# Mutations in an antibody Fv against glutaredoxin 2

The starting design is an antibody Fv modelled against glutaredoxin 2 from Gammaproteobacteria, where it covers several loops and a neighbouring strand.

Target: MKPAVTLYHRDGCHLCERMLHELCSLRDELGFEIREVDIDEDPALRQRFHAKIPVLAVGEEILCCHFLDERGLRLELAGD

Starting design: VH: QVQLVQSGAEVKKPGASVKVSCKGSGYTFTDHNIHWVRQAPGQRLEWIGEIDPHYGDAYYNQKFKGRVTLTVDISASTAYMELSSLRSEDTAVYYCARRSFLDKFSPGLDVWGQGTLVTVSS VL: DVVMTQSPLSLPVTPGEPASISCRSSQSLVLSNGNNDLNWYLQKPGQSPQLLIYGASNRASGVPDRFSGSGSGTDFTLKISRVEAEDVGVYYCMQNFEEPYTFGQGTKVEIK

Binder residues carry H: or L: for the heavy or light chain, and unprefixed residues belong to the target. Numbering is sequential along each chain.

CDR-H2 meets the loop from R10 to C13 and reaches Q47 and H50, which CDR-L3 also contacts. CDR-H3 lies over H66 to D69. CDR-L1 runs along the strand at I62 to C64 and pairs an aspartate with K52. All structures and outcomes here come from computation, and none from experiment.

## H:F105D

The first candidate carries H:F105D, and the predicted outcome is a decline in binding. In CDR-H3, the phenylalanine rests against F67, L68 and D69. Aspartate would bring a negative charge to this partly hydrophobic, partly acidic patch, a plausible mismatch, though the candidate cannot be placed reliably.

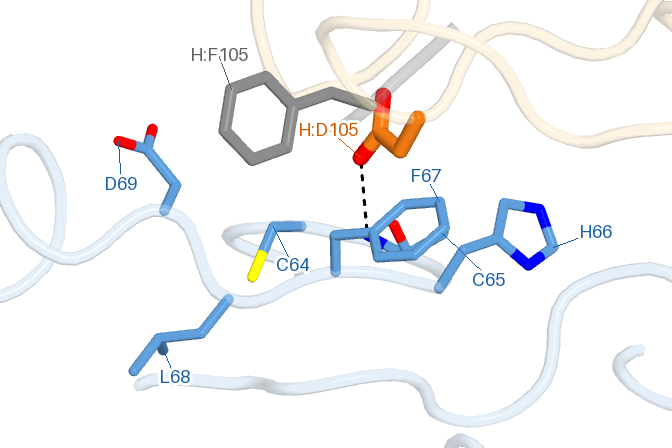
H:F105D beside F67, L68 and D69, with the old side chain gray, the new one orange and target residues blue. Only one of the repeated predictions is pictured each time, with dashes for its possible hydrogen bonds; the discussion ignores those that don't recur across predictions.

## H:Y59H

The binder with H:Y59H is a weaker predicted hit than the starting design. This CDR-H2 tyrosine lies against Q47 and H50. The smaller histidine ring may cover them less well, but its position is too uncertain to tell.

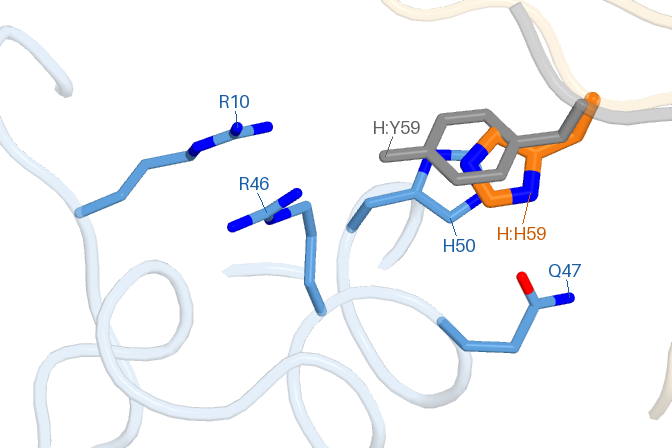
H:Y59H with R10, R46, Q47 and H50.

## L:E99Y

L:E99Y seems to hurt predicted binding badly. From CDR-L3, the glutamate hydrogen-bonds to Q47 and H50. No dependable pose emerges with tyrosine; presumably its bulky ring cannot stand in for the carboxylate.

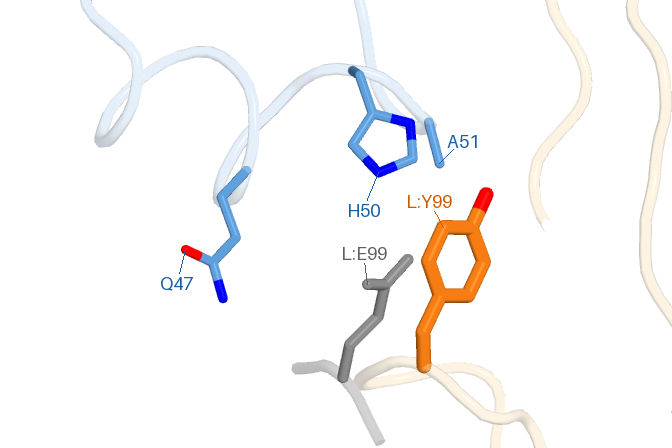
L:E99Y with Q47, H50 and A51.

## L:S32E

In modelled binding, the L:S32E candidate is impaired. The CDR-L1 serine hydrogen-bonds to the I62 backbone through both its own backbone and its hydroxyl. Glutamate might be repelled by nearby E61 and E76, although the new pose is unresolved.

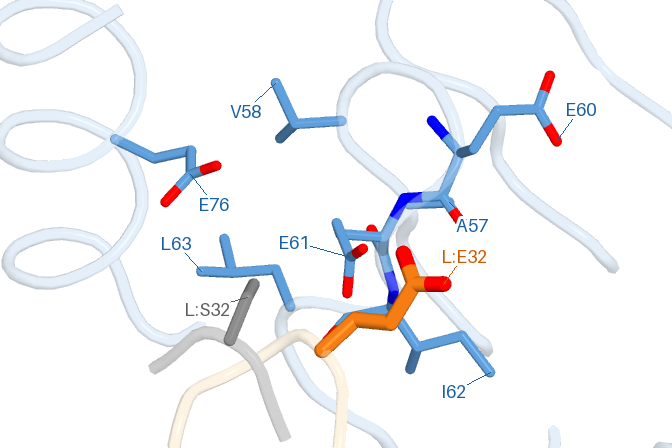
L:S32E laid onto the earlier design's pose, with E61, I62, L63 and E76.

## H:L102P

There is reason to expect that H:L102P makes binding much stronger. The CDR-H3 leucine has no lasting contact with the target, whereas proline sits against H66, which H:F101 gives up. Proline restricts the backbone and may hold the loop in a suitable shape. This candidate becomes the best design so far, and the mutation is carried forward.

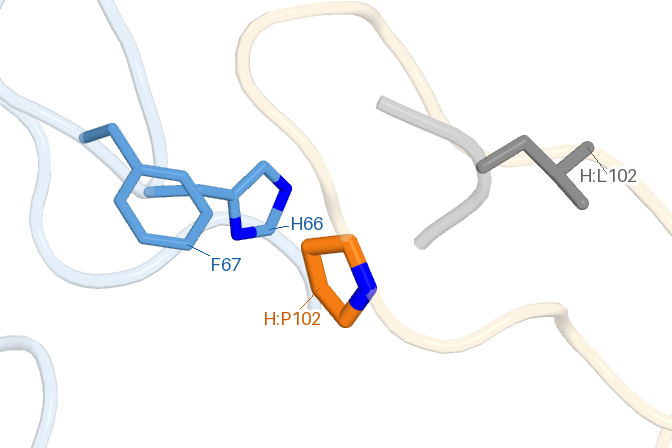
H:L102P with H66 and F67, the old binder laid onto the new pose.

## L:D37T

Changing the binder by L:D37T brings a large decline in predicted binding. The CDR-L1 aspartate forms a salt bridge with K52, while threonine finds no stable partner. L:L31 also loses its packing against I62 and C64. A short, neutral side chain apparently offers the lysine nothing in place of the charge.

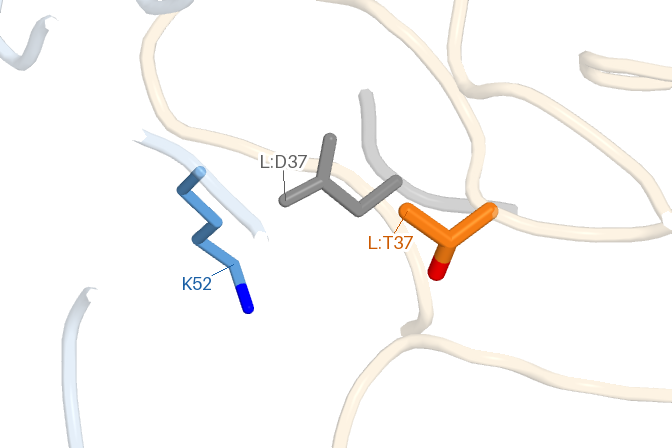
L:D37T with K52.

## H:K104V

With H:K104V, the binder is predicted to be weaker than the best design so far. Lysine and valine alike only graze F67, so direct contacts do not explain the drop. Away from this CDR-H3 position, H:Y55 loses its hydrogen bonds to G12 and C13, and L:E99 its packing against H50, which may reflect a shifted fit.

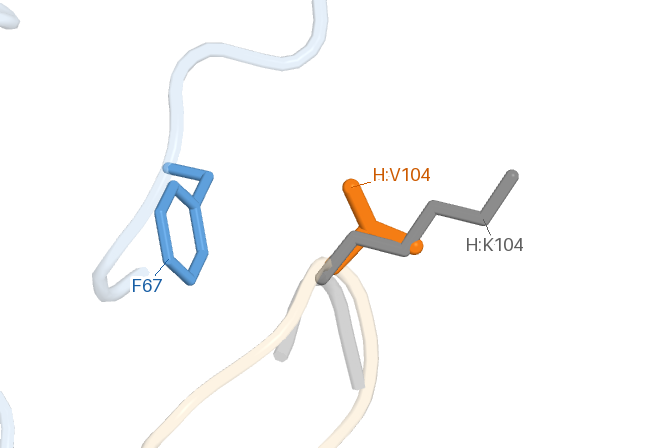
H:K104V with F67.

## H:Y55V

H:Y55V appears to do severe harm to modelled binding. The CDR-H2 tyrosine leans on R10 and hydrogen-bonds to the backbone of D11, G12 and C13. Valine keeps none of this, probably because it is too short. Hydrogen bonds from H:H54 to G12 and between the backbones of L:N33 and L63 also disappear.

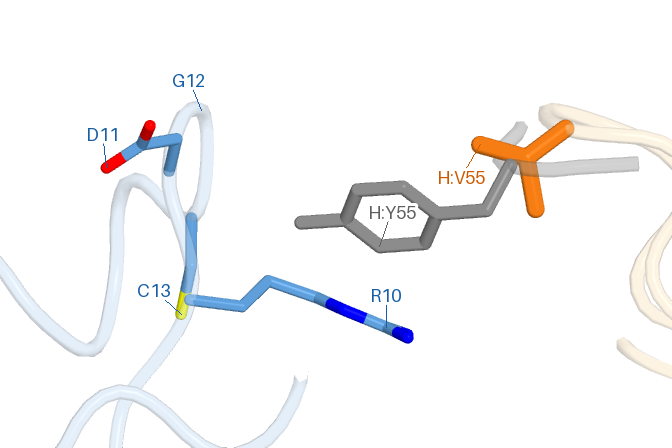
H:Y55V with R10, D11, G12 and C13.

## H:E50Y

Predicted binding is greatly impaired in the H:E50Y candidate. The CDR-H2 glutamate touches the target's H50; tyrosine both packs against and hydrogen-bonds to H50 and A51, while L:E99 stops packing against H50. These richer contacts do not account for the result, though the ring may crowd the site.

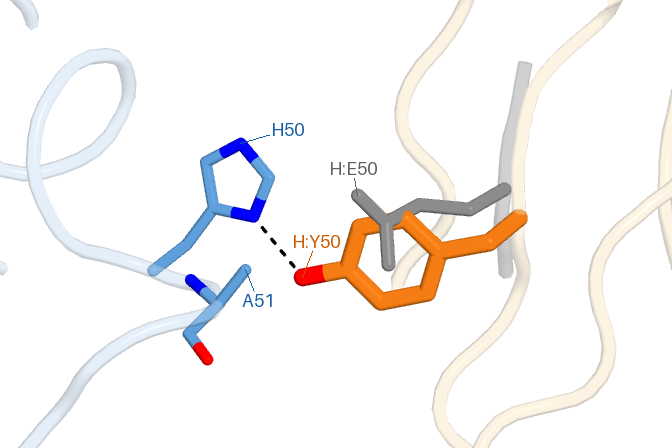
H:E50Y with the target's H50 and A51.

## L:S32L

L:S32L is expected to make binding stronger. Leucine gives up the serine hydroxyl's bond to I62 but keeps the backbone pairing, and it nestles against E61, I62, L63 and E76. The added nonpolar surface seems to outweigh both the lost bond and L:L31's lost contact with C64. The mutation joins H:L102P in the best design so far.

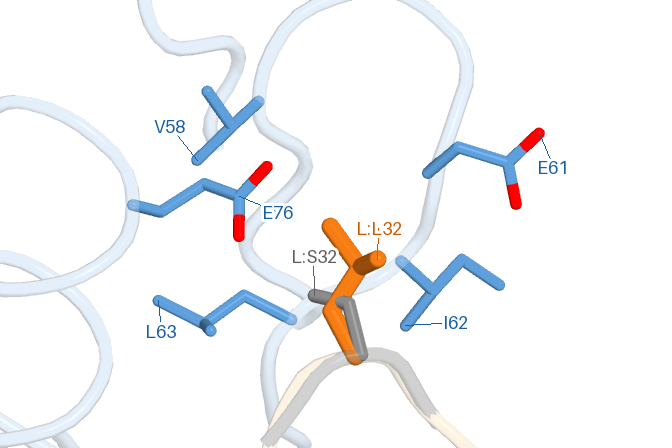
L:S32L with V58, E61, I62, L63 and E76.

## H:S106E

The binder next takes H:S106E, and computed binding declines steeply. Neither residue makes steady contact with the target, but the surrounding CDR-H3 changes: H:F101 replaces H:P102 against H66, and H:K104 settles on F67 and approaches the like-charged R18. The cost probably comes through this rearrangement.

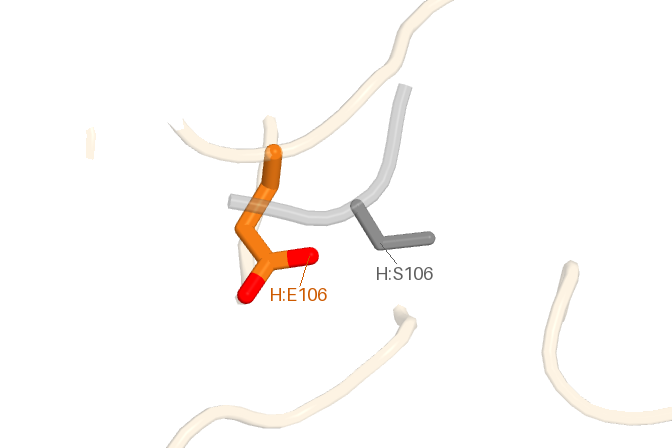
H:S106E, with no target residue close enough to draw.

## L:N33V

The binder with L:N33V is a far weaker predicted hit than the best design so far. The asparagine packs against and hydrogen-bonds to L63 and D69, and valine holds neither. L:L32 loses E61, E76 and its backbone bond to I62, picking up C64 as L:L31 picks up C65. This suggests that the amide keeps CDR-L1 in register with the strand.

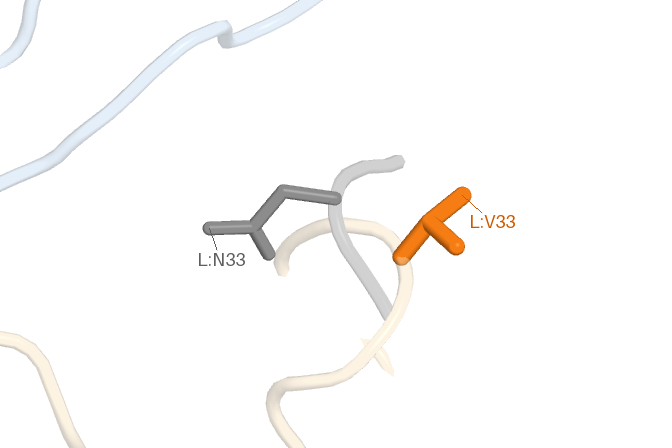
L:N33V, the old binder laid onto the new pose, with no target residue near enough to draw.

## L:D37F

L:D37F seems to help predicted binding. The salt bridge to K52 gives way to a ring lying against K52 and C65. L:N96 loses its hydrogen bond to K52, but H:P107 gains contact with H66, and L:L31 with L63 and C64. Taken with threonine, this suggests that the position must engage K52, whether by charge or by packing. The mutation is kept alongside H:L102P and L:S32L.

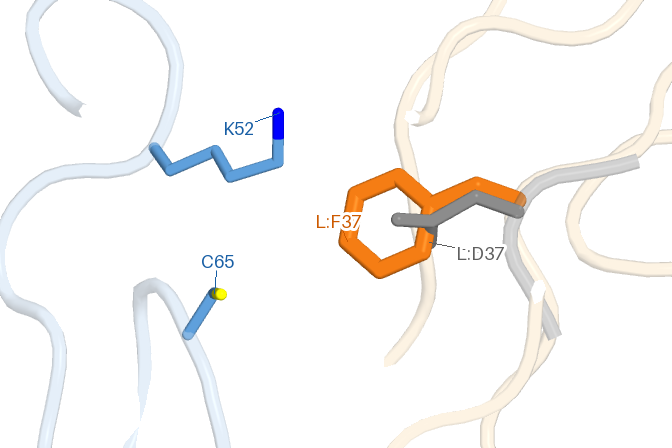
L:D37F with K52 and C65.

## H:Y59I

As modelled, the H:Y59I candidate binds less well. Isoleucine touches Q47 and H50 as tyrosine does, but L:E99 loses its hydrogen bond to H50 and H:D57 nears the like-charged D40. K52 trades its bond with L:F97 for bonds with L:N96 and L:Y101. The tyrosine may help position its neighbours.

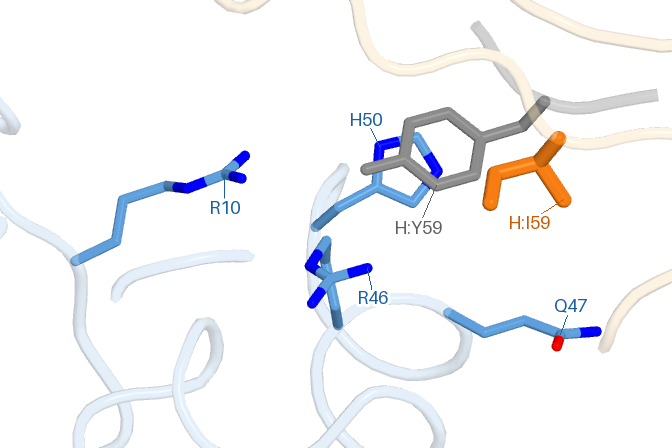
H:Y59I with R10, R46, Q47 and H50.

## H:Y55F

H:Y55F is expected to leave binding about the same. Phenylalanine lacks the tyrosine's hydrogen bonds to the D11 and C13 backbone, yet it stays against R10 and adds packing with G12 and C13. Given the valine result, the ring seems to matter more than the hydroxyl. The best design so far keeps tyrosine.

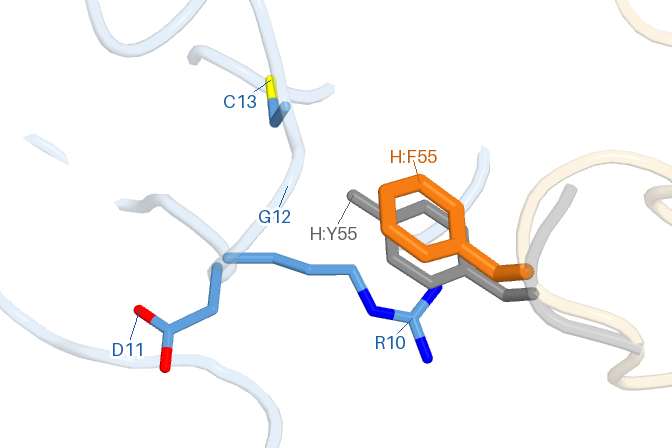
H:Y55F with R10, D11, G12 and C13.

## H:Y59N

Introducing H:Y59N leads to a decline in predicted binding. Asparagine stays against H50 and hydrogen-bonds to it and to the Q47 backbone, and L:N96 regains its bond to K52. However, the tyrosine's packing against Q47 is gone, as is L:E99's bond to that residue. The new polar contacts apparently cannot replace the large ring.

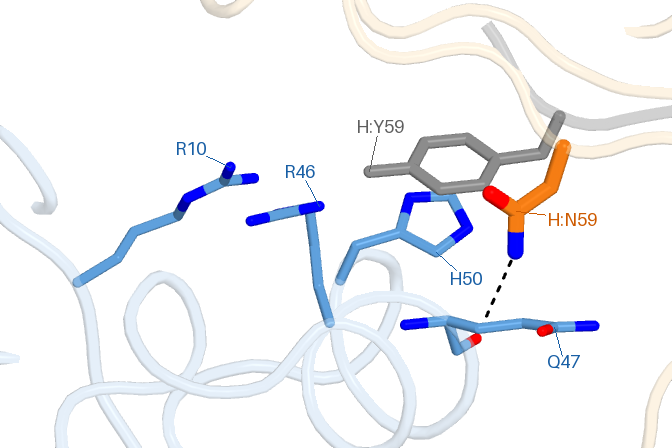
H:Y59N with R10, R46, Q47 and H50.

## H:K104Q

The binder with H:K104Q is predicted to be comparable to the best design so far. Glutamine, like lysine, just brushes F67. The charge thus seems dispensable, and valine's cost may stem from its short, branched shape. Lysine stays in the design.

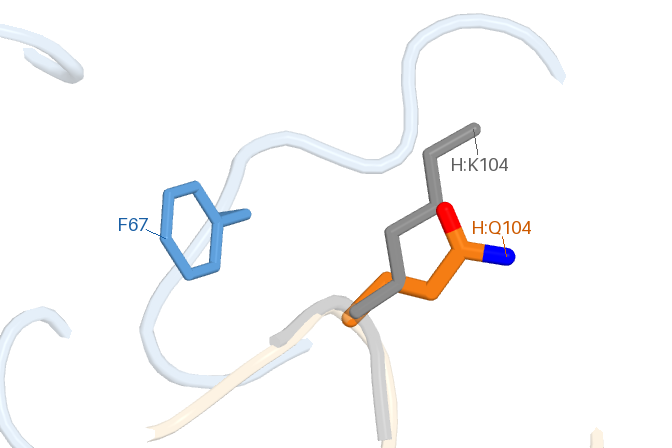
H:K104Q with F67.

## The final design and what the target wants

The best design overall carries H:L102P, L:S32L and L:D37F. It ranks far above the start in predicted binding, and its interface is modelled with confidence.

Final design: VH: QVQLVQSGAEVKKPGASVKVSCKGSGYTFTDHNIHWVRQAPGQRLEWIGEIDPHYGDAYYNQKFKGRVTLTVDISASTAYMELSSLRSEDTAVYYCARRSFPDKFSPGLDVWGQGTLVTVSS VL: DVVMTQSPLSLPVTPGEPASISCRSSQSLVLLNGNNFLNWYLQKPGQSPQLLIYGASNRASGVPDRFSGSGSGTDFTLKISRVEAEDVGVYYCMQNFEEPYTFGQGTKVEIK

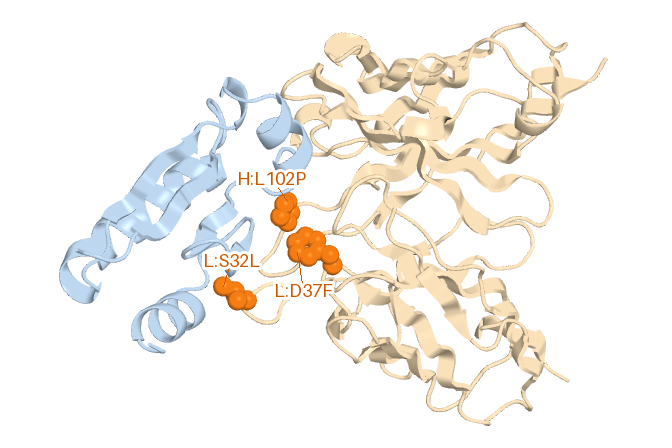
The whole final complex, with the target pale blue, the binder pale orange and the side chains that differ from the start as orange spheres.

Along the target's strand, the predictions favor leucine at L:32 beside a hydrogen-bonding asparagine at L:33. At L:37 they favor a side chain that engages K52, with phenylalanine ahead of aspartate. In CDR-H3 they prefer proline at H:102, against H66, and accept lysine or glutamine at H:104. The R10 loop appears to want an aromatic ring at H:55, with or without a hydroxyl. Around Q47 and H50, the best residues tried are tyrosine at H:59 and glutamate at both H:50 and L:99.

The predictions disfavor short, branched side chains at L:33, L:37, H:55 and H:104, smaller residues at H:59, and tyrosine at H:50 or L:99. They also count against acidic residues at L:32 and H:106, and at H:105 as tested in the starting design. Extra contacts alone do not ensure a better prediction, so a mutation is best judged together with its effect on the residues around it.